The binder covers a mixed surface on its target, a creatininase family protein from Bacillales. On one side is a helix bearing both greasy and charged side chains, and beside it runs a strand whose backbone is available for hydrogen bonding. The binder, a 72-residue miniprotein, lays its first helix against the target's helix and pairs its first strand with the target's strand.

Target sequence: MLNYKNSTKVIQDSQTVTAILSVGATEQFGPYLPMHLDTLIAEHQAAVFGERLNAYVLPTLPFNTSEEHANQIGTVTVSPTVISMMLEEIIVNLHRQGFTRFILCNGHGGAY

Starting binder: RPVIPAFILELFERLARRLPDDAEVIAYEYDADGRLTPIFALQGNVVTPTEVFIDDDGNMTVIETDEFRLPR

Modelled complex:
């Protein structure tokens, strides 16, 4: 797989047209688990697909909609609009470079 | 049809106005319990919802539901 630790030449020489975007979260998971659990899940899932598809894997976005946890110290919530606008810009920029397949991994798992 | 997360739906609405038909965006959420994982695919302004079940042996069952169109 490819990622942002690779040079632009390595990414270009791969000829991949597949980019993987992933979204984790920064939110509470009770008093003893760290805040980044959903981010770790999203990173792992993106890496599995990145290896199988030889894709360009972007760094995982560690913020999601976490409004239900907003009263727990350390939780960060970001609106759906802001997340969608950021992902839109990333996808459109990569498309201009020749990427045509975009895989979005949502690791913020709520029950839906 | 499956429920689509709000930010994914909003993203797809934005991309439907900006991406040509040569681009495909596939959004999914993983359930470690092997339950059906909703997959939503966007190409052009057409969204194709798919439910995927992966059993313990890694066999995949795909159930497509009716596609729908987003405003341009």

All the structures and effects described here are computed, with each predicted complex judged at its interface, and none is measured.

## Mutant 1: I26T+E29D

Both positions lie on the binder's first strand. I26 makes backbone hydrogen bonds to the target's F102 and L104, while E29 only grazes N106, H108, G109 and Y112.

Computed binding goes up, and this becomes the best design so far. T26 keeps the same backbone bonds, and D29 now hydrogen-bonds to the target's N106 and Y112, although the binder's Y28 loses contact with C105. The shorter acid may hold its carboxylate closer to these partners, but the two replacements are not tested separately.

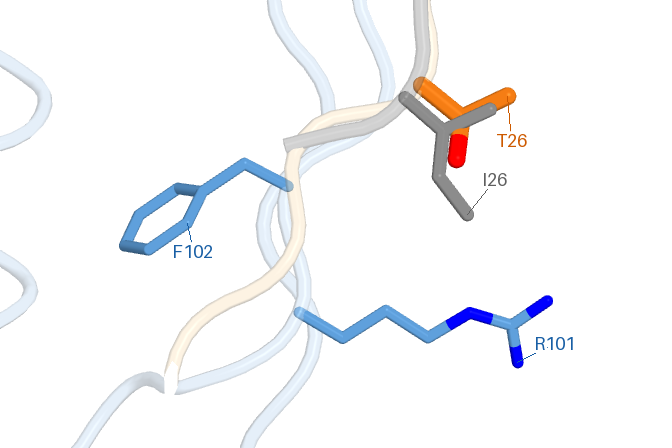
I26T near the target's R101 and F102, with the old side chain in gray, the new one in orange and target residues in blue. The close-ups each come from a single predicted structure, whose polar contacts are dashed; a bond that most other predictions lack is treated as absent in the text.

## Mutant 2: L19V+Y28D+Y30S

The binder's loop residue L19 rests on the target's H95. On the strand, Y28 lies against the target's F49 and I103, and Y30 against I41, Q45 and C105, with a hydrogen bond to Q45.

The calculation disfavors this mutant. V19 still reaches H95, but D28 and S30 keep only their backbone bonds. Strand pairing alone probably cannot make up for the surface the two rings covered.

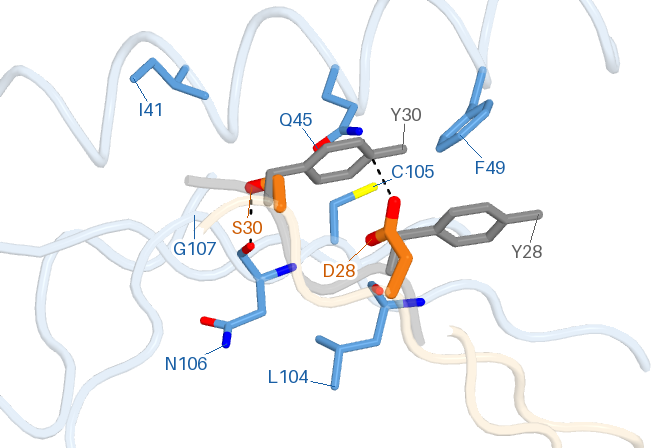
Y30S and Y28D with the target's I41, Q45, F49 and L104 through G107.

## Mutant 3: L11Q+R14Q

These replacements sit on the binder's helix. L11 nestles among the target's S84, L87, E88 and I91. R14 lies along S84, M85 and E88, hydrogen-bonding to the serine and forming a salt bridge with the glutamate.

The predicted loss is large, and the binder can no longer be placed reliably. Glutamine brings a polar group to a greasy spot at 11 and removes the charge at 14, and either could be responsible.

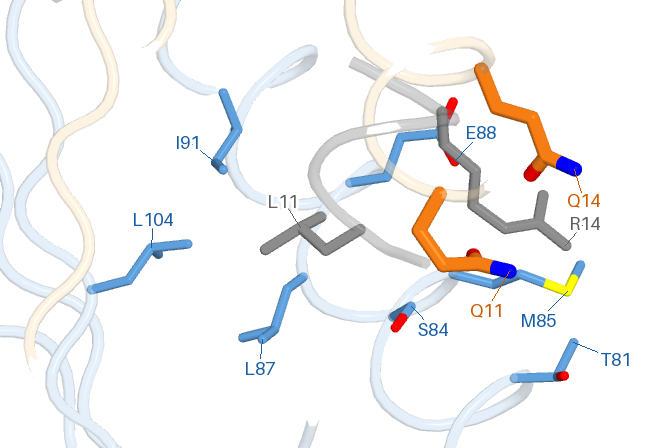
L11Q and R14Q with target residues including S84, L87, E88 and I91.

## Mutant 4: L15Y+P20L

L15, further along the binder's helix, touches the target's E88 and I91. P20, in the loop that follows, leans on H95.

This mutant scores far below the best design so far and yields no trustworthy complex. Tyrosine may be too bulky between the helices, or losing proline may loosen the loop, but there are no dependable contacts to tell us.

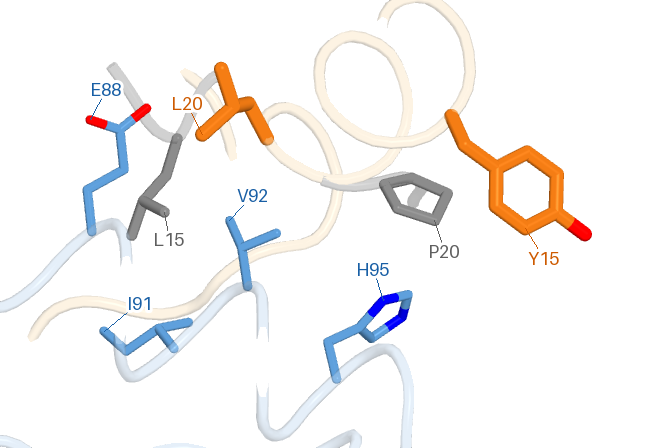
L15Y and P20L laid onto the earlier design's pose, with the target's E88, I91, V92 and H95.

## Mutant 5: T26I+D29N+M60E

The binder's T26 pairs through its backbone with the target's F102 and L104, and D29 hydrogen-bonds to N106 and Y112. M60, on the binder's fourth strand, has no stable contact with the target.

Computed binding is about the same, so the replacements are not kept. I26 pairs just as threonine does, and N29 holds N106 while letting go of Y112. Neither threonine at 26 nor a charge at 29 appears essential.

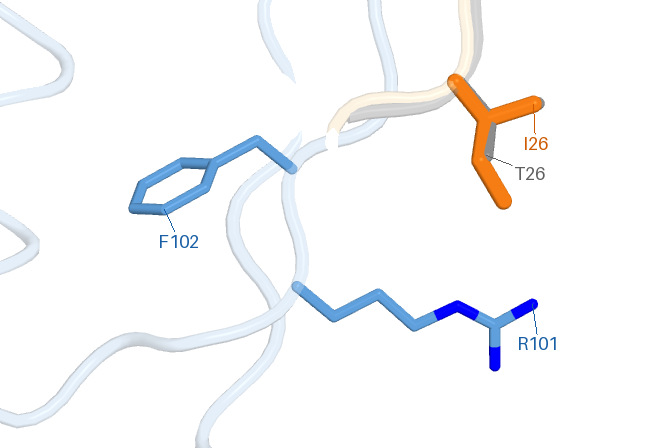
T26I beside the target's R101 and F102.

## Mutant 6: A6W+R14K

A6, early in the binder's helix, touches the target's P80 and makes a backbone hydrogen bond to A111. R14 spans S84, M85 and E88.

The result is a predicted loss. W6 still meets P80 but lacks the bond to A111. K14 keeps its hydrogen bond to S84 and brushes against E88, yet loses the salt bridge and the M85 contact. Positive charge alone may not substitute for arginine's reach and broad tip, though the bulky tryptophan could also contribute.

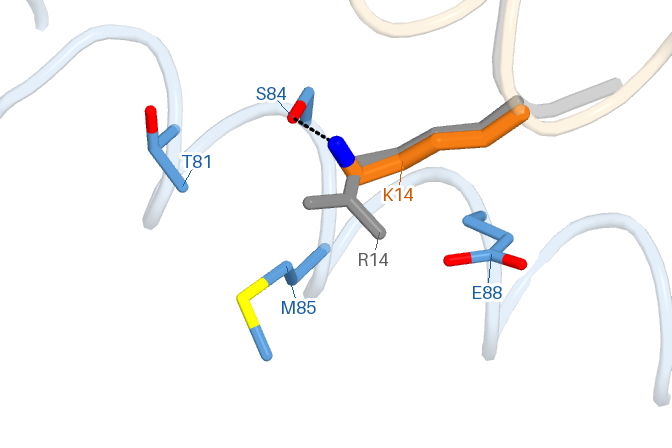
R14K with the target's T81, S84, M85 and E88.

## Mutant 7: V3P+A32E+P38H

V3, in the binder's opening loop, rests on the target's Y112. A32, in a later loop, only skims the target's I41, and P38, on the second strand, makes no lasting contact.

The calculation favors this mutant, and all three replacements are carried forward. P3 still rests on Y112, E32 remains marginal, and H38 makes no lasting contact either. The binder even loses hydrogen bonds from D22 to H95 and from D29 to Y112. Proline might stiffen the loop against the tyrosine ring, but the contacts do not explain the gain.

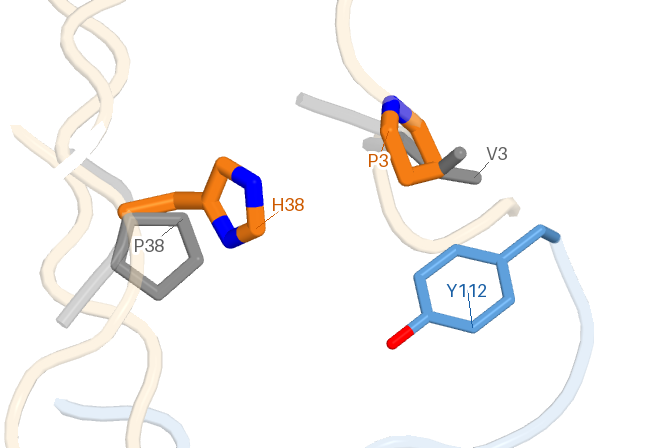
V3P and P38H, with the target's Y112.

## Mutant 8: I4V+I8R

The binder's loop residue I4 makes only glancing contact with the target's Y112, as does the helix residue I8 with L104 and N106.

Computed binding goes down. Both new side chains remain marginal, but their neighbors shift: P3 leaves the target's Y112, F7 leaves V23 and E10 leaves P80, while other contacts form along the helix. A long, charged arginine near the greasy L104 may disturb how the helix sits.

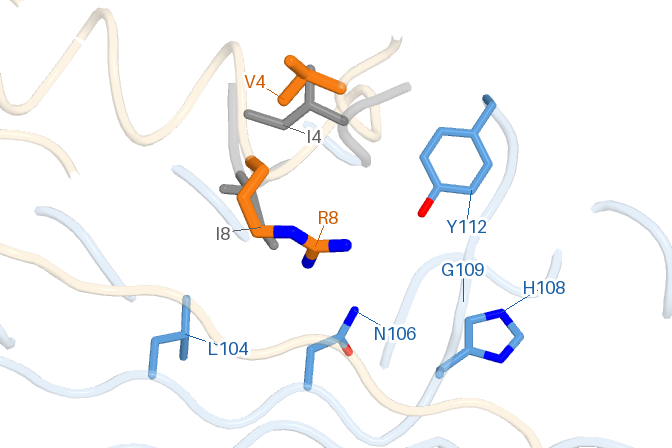
I8R and I4V with the target's L104, N106, H108, G109 and Y112.

## Mutant 9: I4M+E51L

I4 sits at the fringe of the target's Y112, and E51, on the binder's third strand, has no consistent partner on the target.

The calculation sees little difference, and the best design so far stays. M4 and L51 engage the target no more than their predecessors do, so the added greasy surface at 51 seems to have nothing to cover.

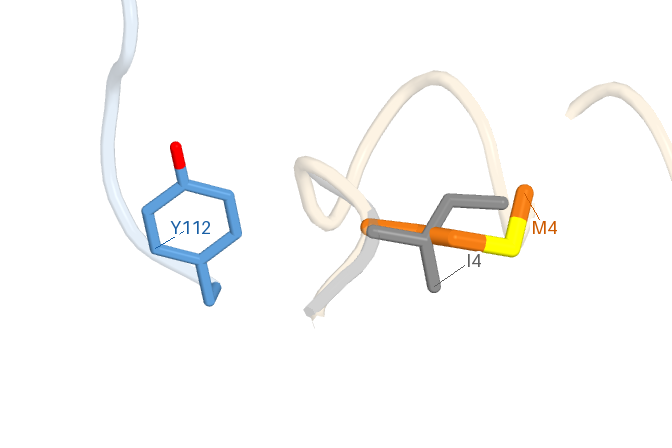
I4M next to the target's Y112.

## Mutant 10: L15H+R18K+V25A

On the binder's helix, L15 contacts the target's E88 and I91. R18 touches V92 and forms a salt bridge with E88, though it also lies near the positively charged R96. On the binder's strand, V25 sits against F102.

This mutant scores below the best design so far. K18 keeps the salt bridge but loses V92, H15 scarcely reaches I91 and F102, and A25 pulls back from F102. Thinner hydrophobic packing is the likely cost.

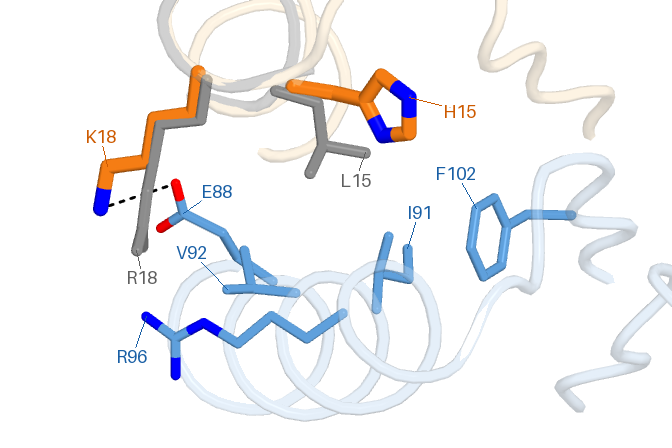
R18K and L15H with the target's E88, I91, V92, R96 and F102.

## Mutant 11: F7W+R18L

The binder's F7 fills a pocket lined by the target's V23, N64, P80, I83, L87 and N106. R18 pairs with E88, close to R96.

Predicted binding is essentially unchanged, and neither replacement is adopted. W7 fits the same pocket and hydrogen-bonds to N64. L18 still touches E88 but gives up V92 and the salt bridge, while escaping the repulsion from R96. Both positions may be tolerant, or gains and losses may cancel.

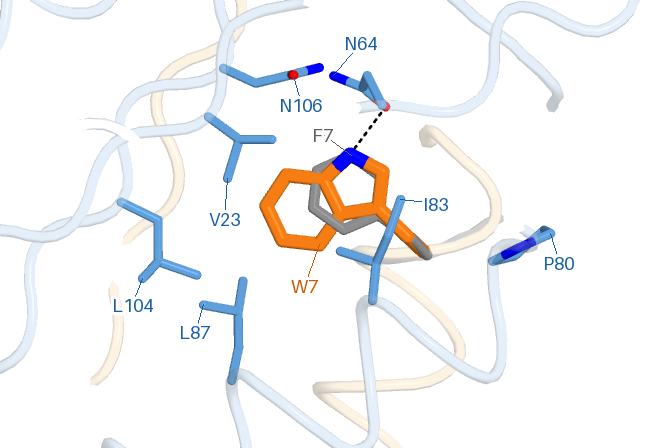
F7W among the target's V23, N64, P80, I83, L87, L104 and N106.

## Mutant 12: E10D+R14Q+A27N

The binder's E10 lies against the target's P80 and T81 and hydrogen-bonds to the threonine. R14 engages S84, M85 and E88, and the strand residue A27 touches L104.

The combination is disfavored by the calculation. N27 still touches L104, but D10 falls short of the hydrogen bond, and Q14 retains only its packing against E88. This face of the target's helix seems to suit long side chains with polar tips that can reach their partners.

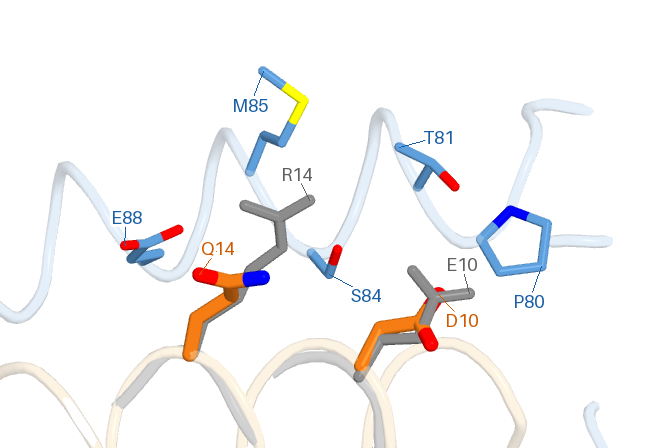
R14Q and E10D with the target's P80, T81, S84, M85 and E88.

## Mutant 13: I8M+V25S+Y28D

The binder's I8 grazes the target's L104 and N106, V25 lies against F102, and Y28 covers F49 and I103.

Computed binding drops sharply. M8 gains contact with N106, but S25 hardly reaches F102 and D28 keeps only its backbone bonds. The binder's Y30 also loses I41 and its backbone bond to N106. As in mutants 2 and 10, shrinking the strand's side chains probably leaves hydrophobic target surface uncovered.

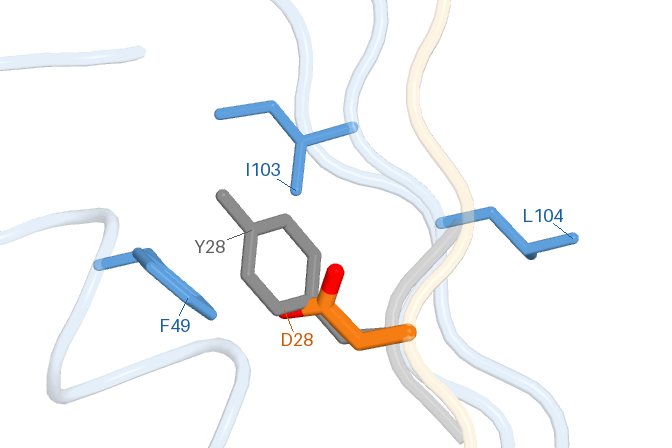
Y28D with the target's F49, I103 and L104.

## Mutant 14: D22M+Y28F

D22, in the loop before the binder's first strand, lightly brushes the target's H95 and T100. Y28 rests on F49 and I103.

The mutant scores level with the best design so far and is not retained. M22 stays peripheral, and F28 reproduces the tyrosine's contacts. Set against the aspartate mutants, this suggests that the ring matters at 28 and the hydroxyl does not.

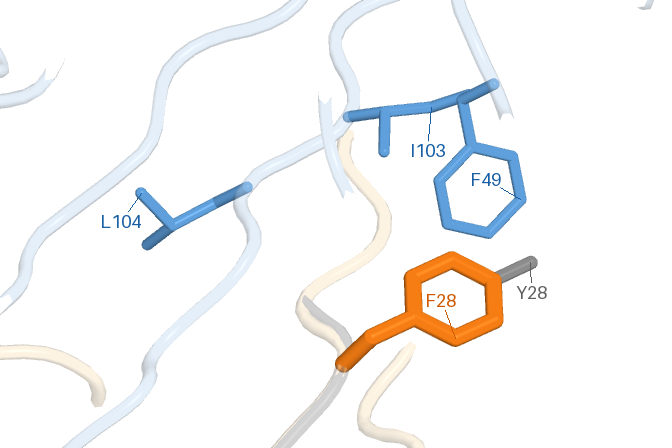
Y28F with the target's F49, I103 and L104.

## Mutant 15: P20I+D29S

The binder's P20 leans on the target's H95, and D29 hydrogen-bonds to N106.

There is no clear predicted gain or loss, so the design stays as it is. I20 and S29 each preserve the old contact, with some reshuffling around the loop. A short polar side chain seems sufficient at 29. Proline looks dispensable at 20, which casts more suspicion on L15Y in mutant 4.

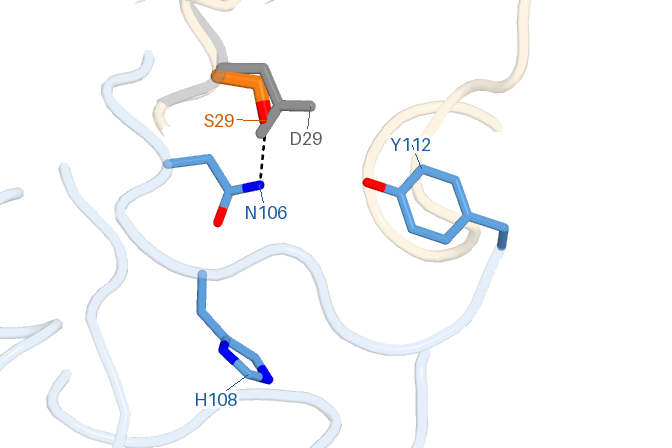
D29S with the target's N106, H108 and Y112.

## Mutant 16: F7W+R14Y

F7 occupies the pocket between the target's V23, P80 and L87, and R14 makes its salt bridge with E88.

The calculation strongly disfavors this pair, and the binder shifts on the target. Y14 lies along S84, M85 and E88 and hydrogen-bonds to the glutamate, but cannot form a salt bridge. W7 leaves most of the pocket, touching only N106 and Y112. Since tryptophan fits in mutant 11, R14Y is the likelier cause, perhaps compounded by having two larger rings on one helix.

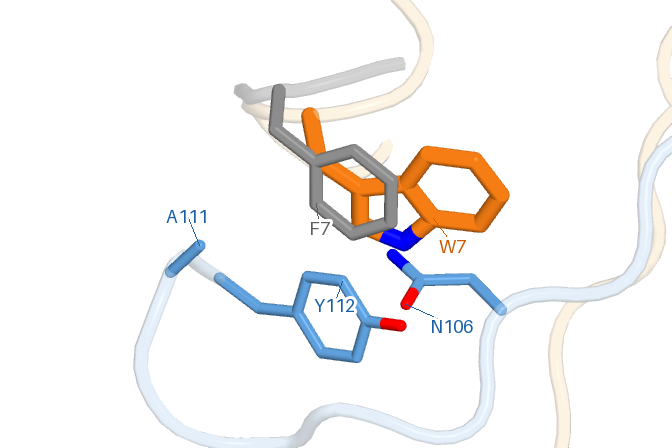
F7W with the old binder laid onto the new pose, beside the target's N106, A111 and Y112.

## Mutant 17: P5M+R14Y

P5, in the binder's opening loop, sits against the target's Y112, while R14 reaches across S84, M85 and E88.

The predicted loss is large, with no reliable placement of the binder. A more flexible loop may play a part, but the result adds to the case that tyrosine cannot stand in for arginine at 14.

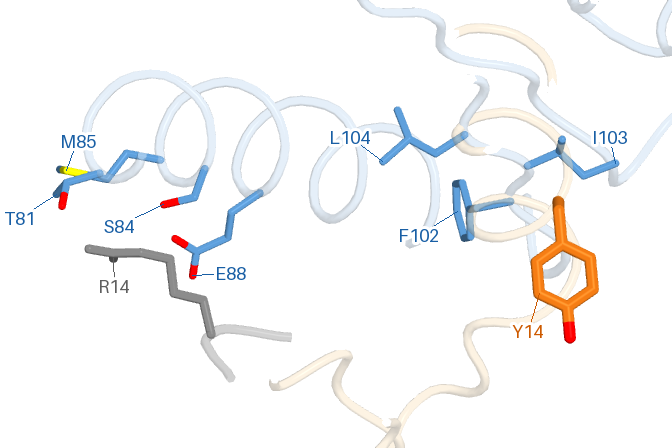
R14Y laid onto the earlier design's pose, with target residues including S84, M85 and E88.

## What this target wants

The best design overall is mutant 7, which carries V3P+I26T+E29D+A32E+P38H. It scores far above the starting binder, and its interface is predicted with confidence.

Final binder: RPPIPAFILELFERLARRLPDDAEVTAYDYDEDGRLTHIFALQGNVVTPTEVFIDDDGNMTVIETDEFRLPR

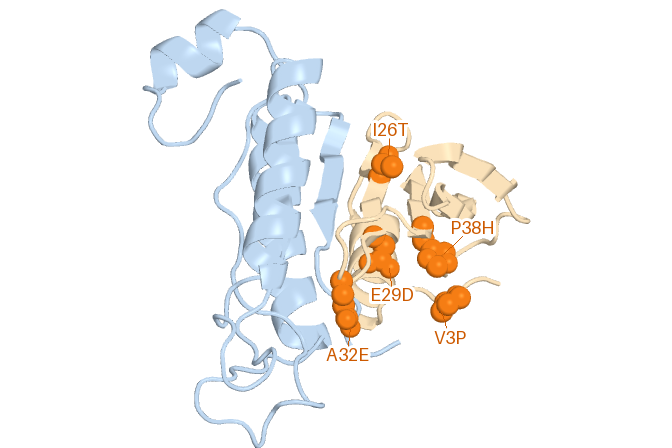
The whole final complex, with the target in pale blue, the binder in pale orange and side chains that differ from the start as orange spheres.

On the binder's helix, the predictions favor an aromatic ring at 7 to fill the pocket by the target's V23 and L87, leucines at 11 and 15 against I91, and glutamate at 10 to reach T81. Arginine at 14, facing S84 and E88, has the most consistent support: every mutant that replaces it scores lower, although each also carries another replacement.

On the binder's strand, they favor backbone pairing from 24 to 30, with valine at 25 on the target's F102, tyrosine or phenylalanine at 28 on F49 and I103, a short polar residue at 29 for N106, and tyrosine at 30 by Q45. The best design also sets prolines at 3 and 5 against Y112. Binder positions 18, 20, 22 and 26 appear more forgiving.

The changes to avoid, judging from these predicted combinations, are polar or bulky replacements for the helix leucines, tryptophan at 6, arginine at 8, shorter side chains at 10 and 14, tyrosine at 14, and small or polar residues where the strand covers the target's hydrophobic surface.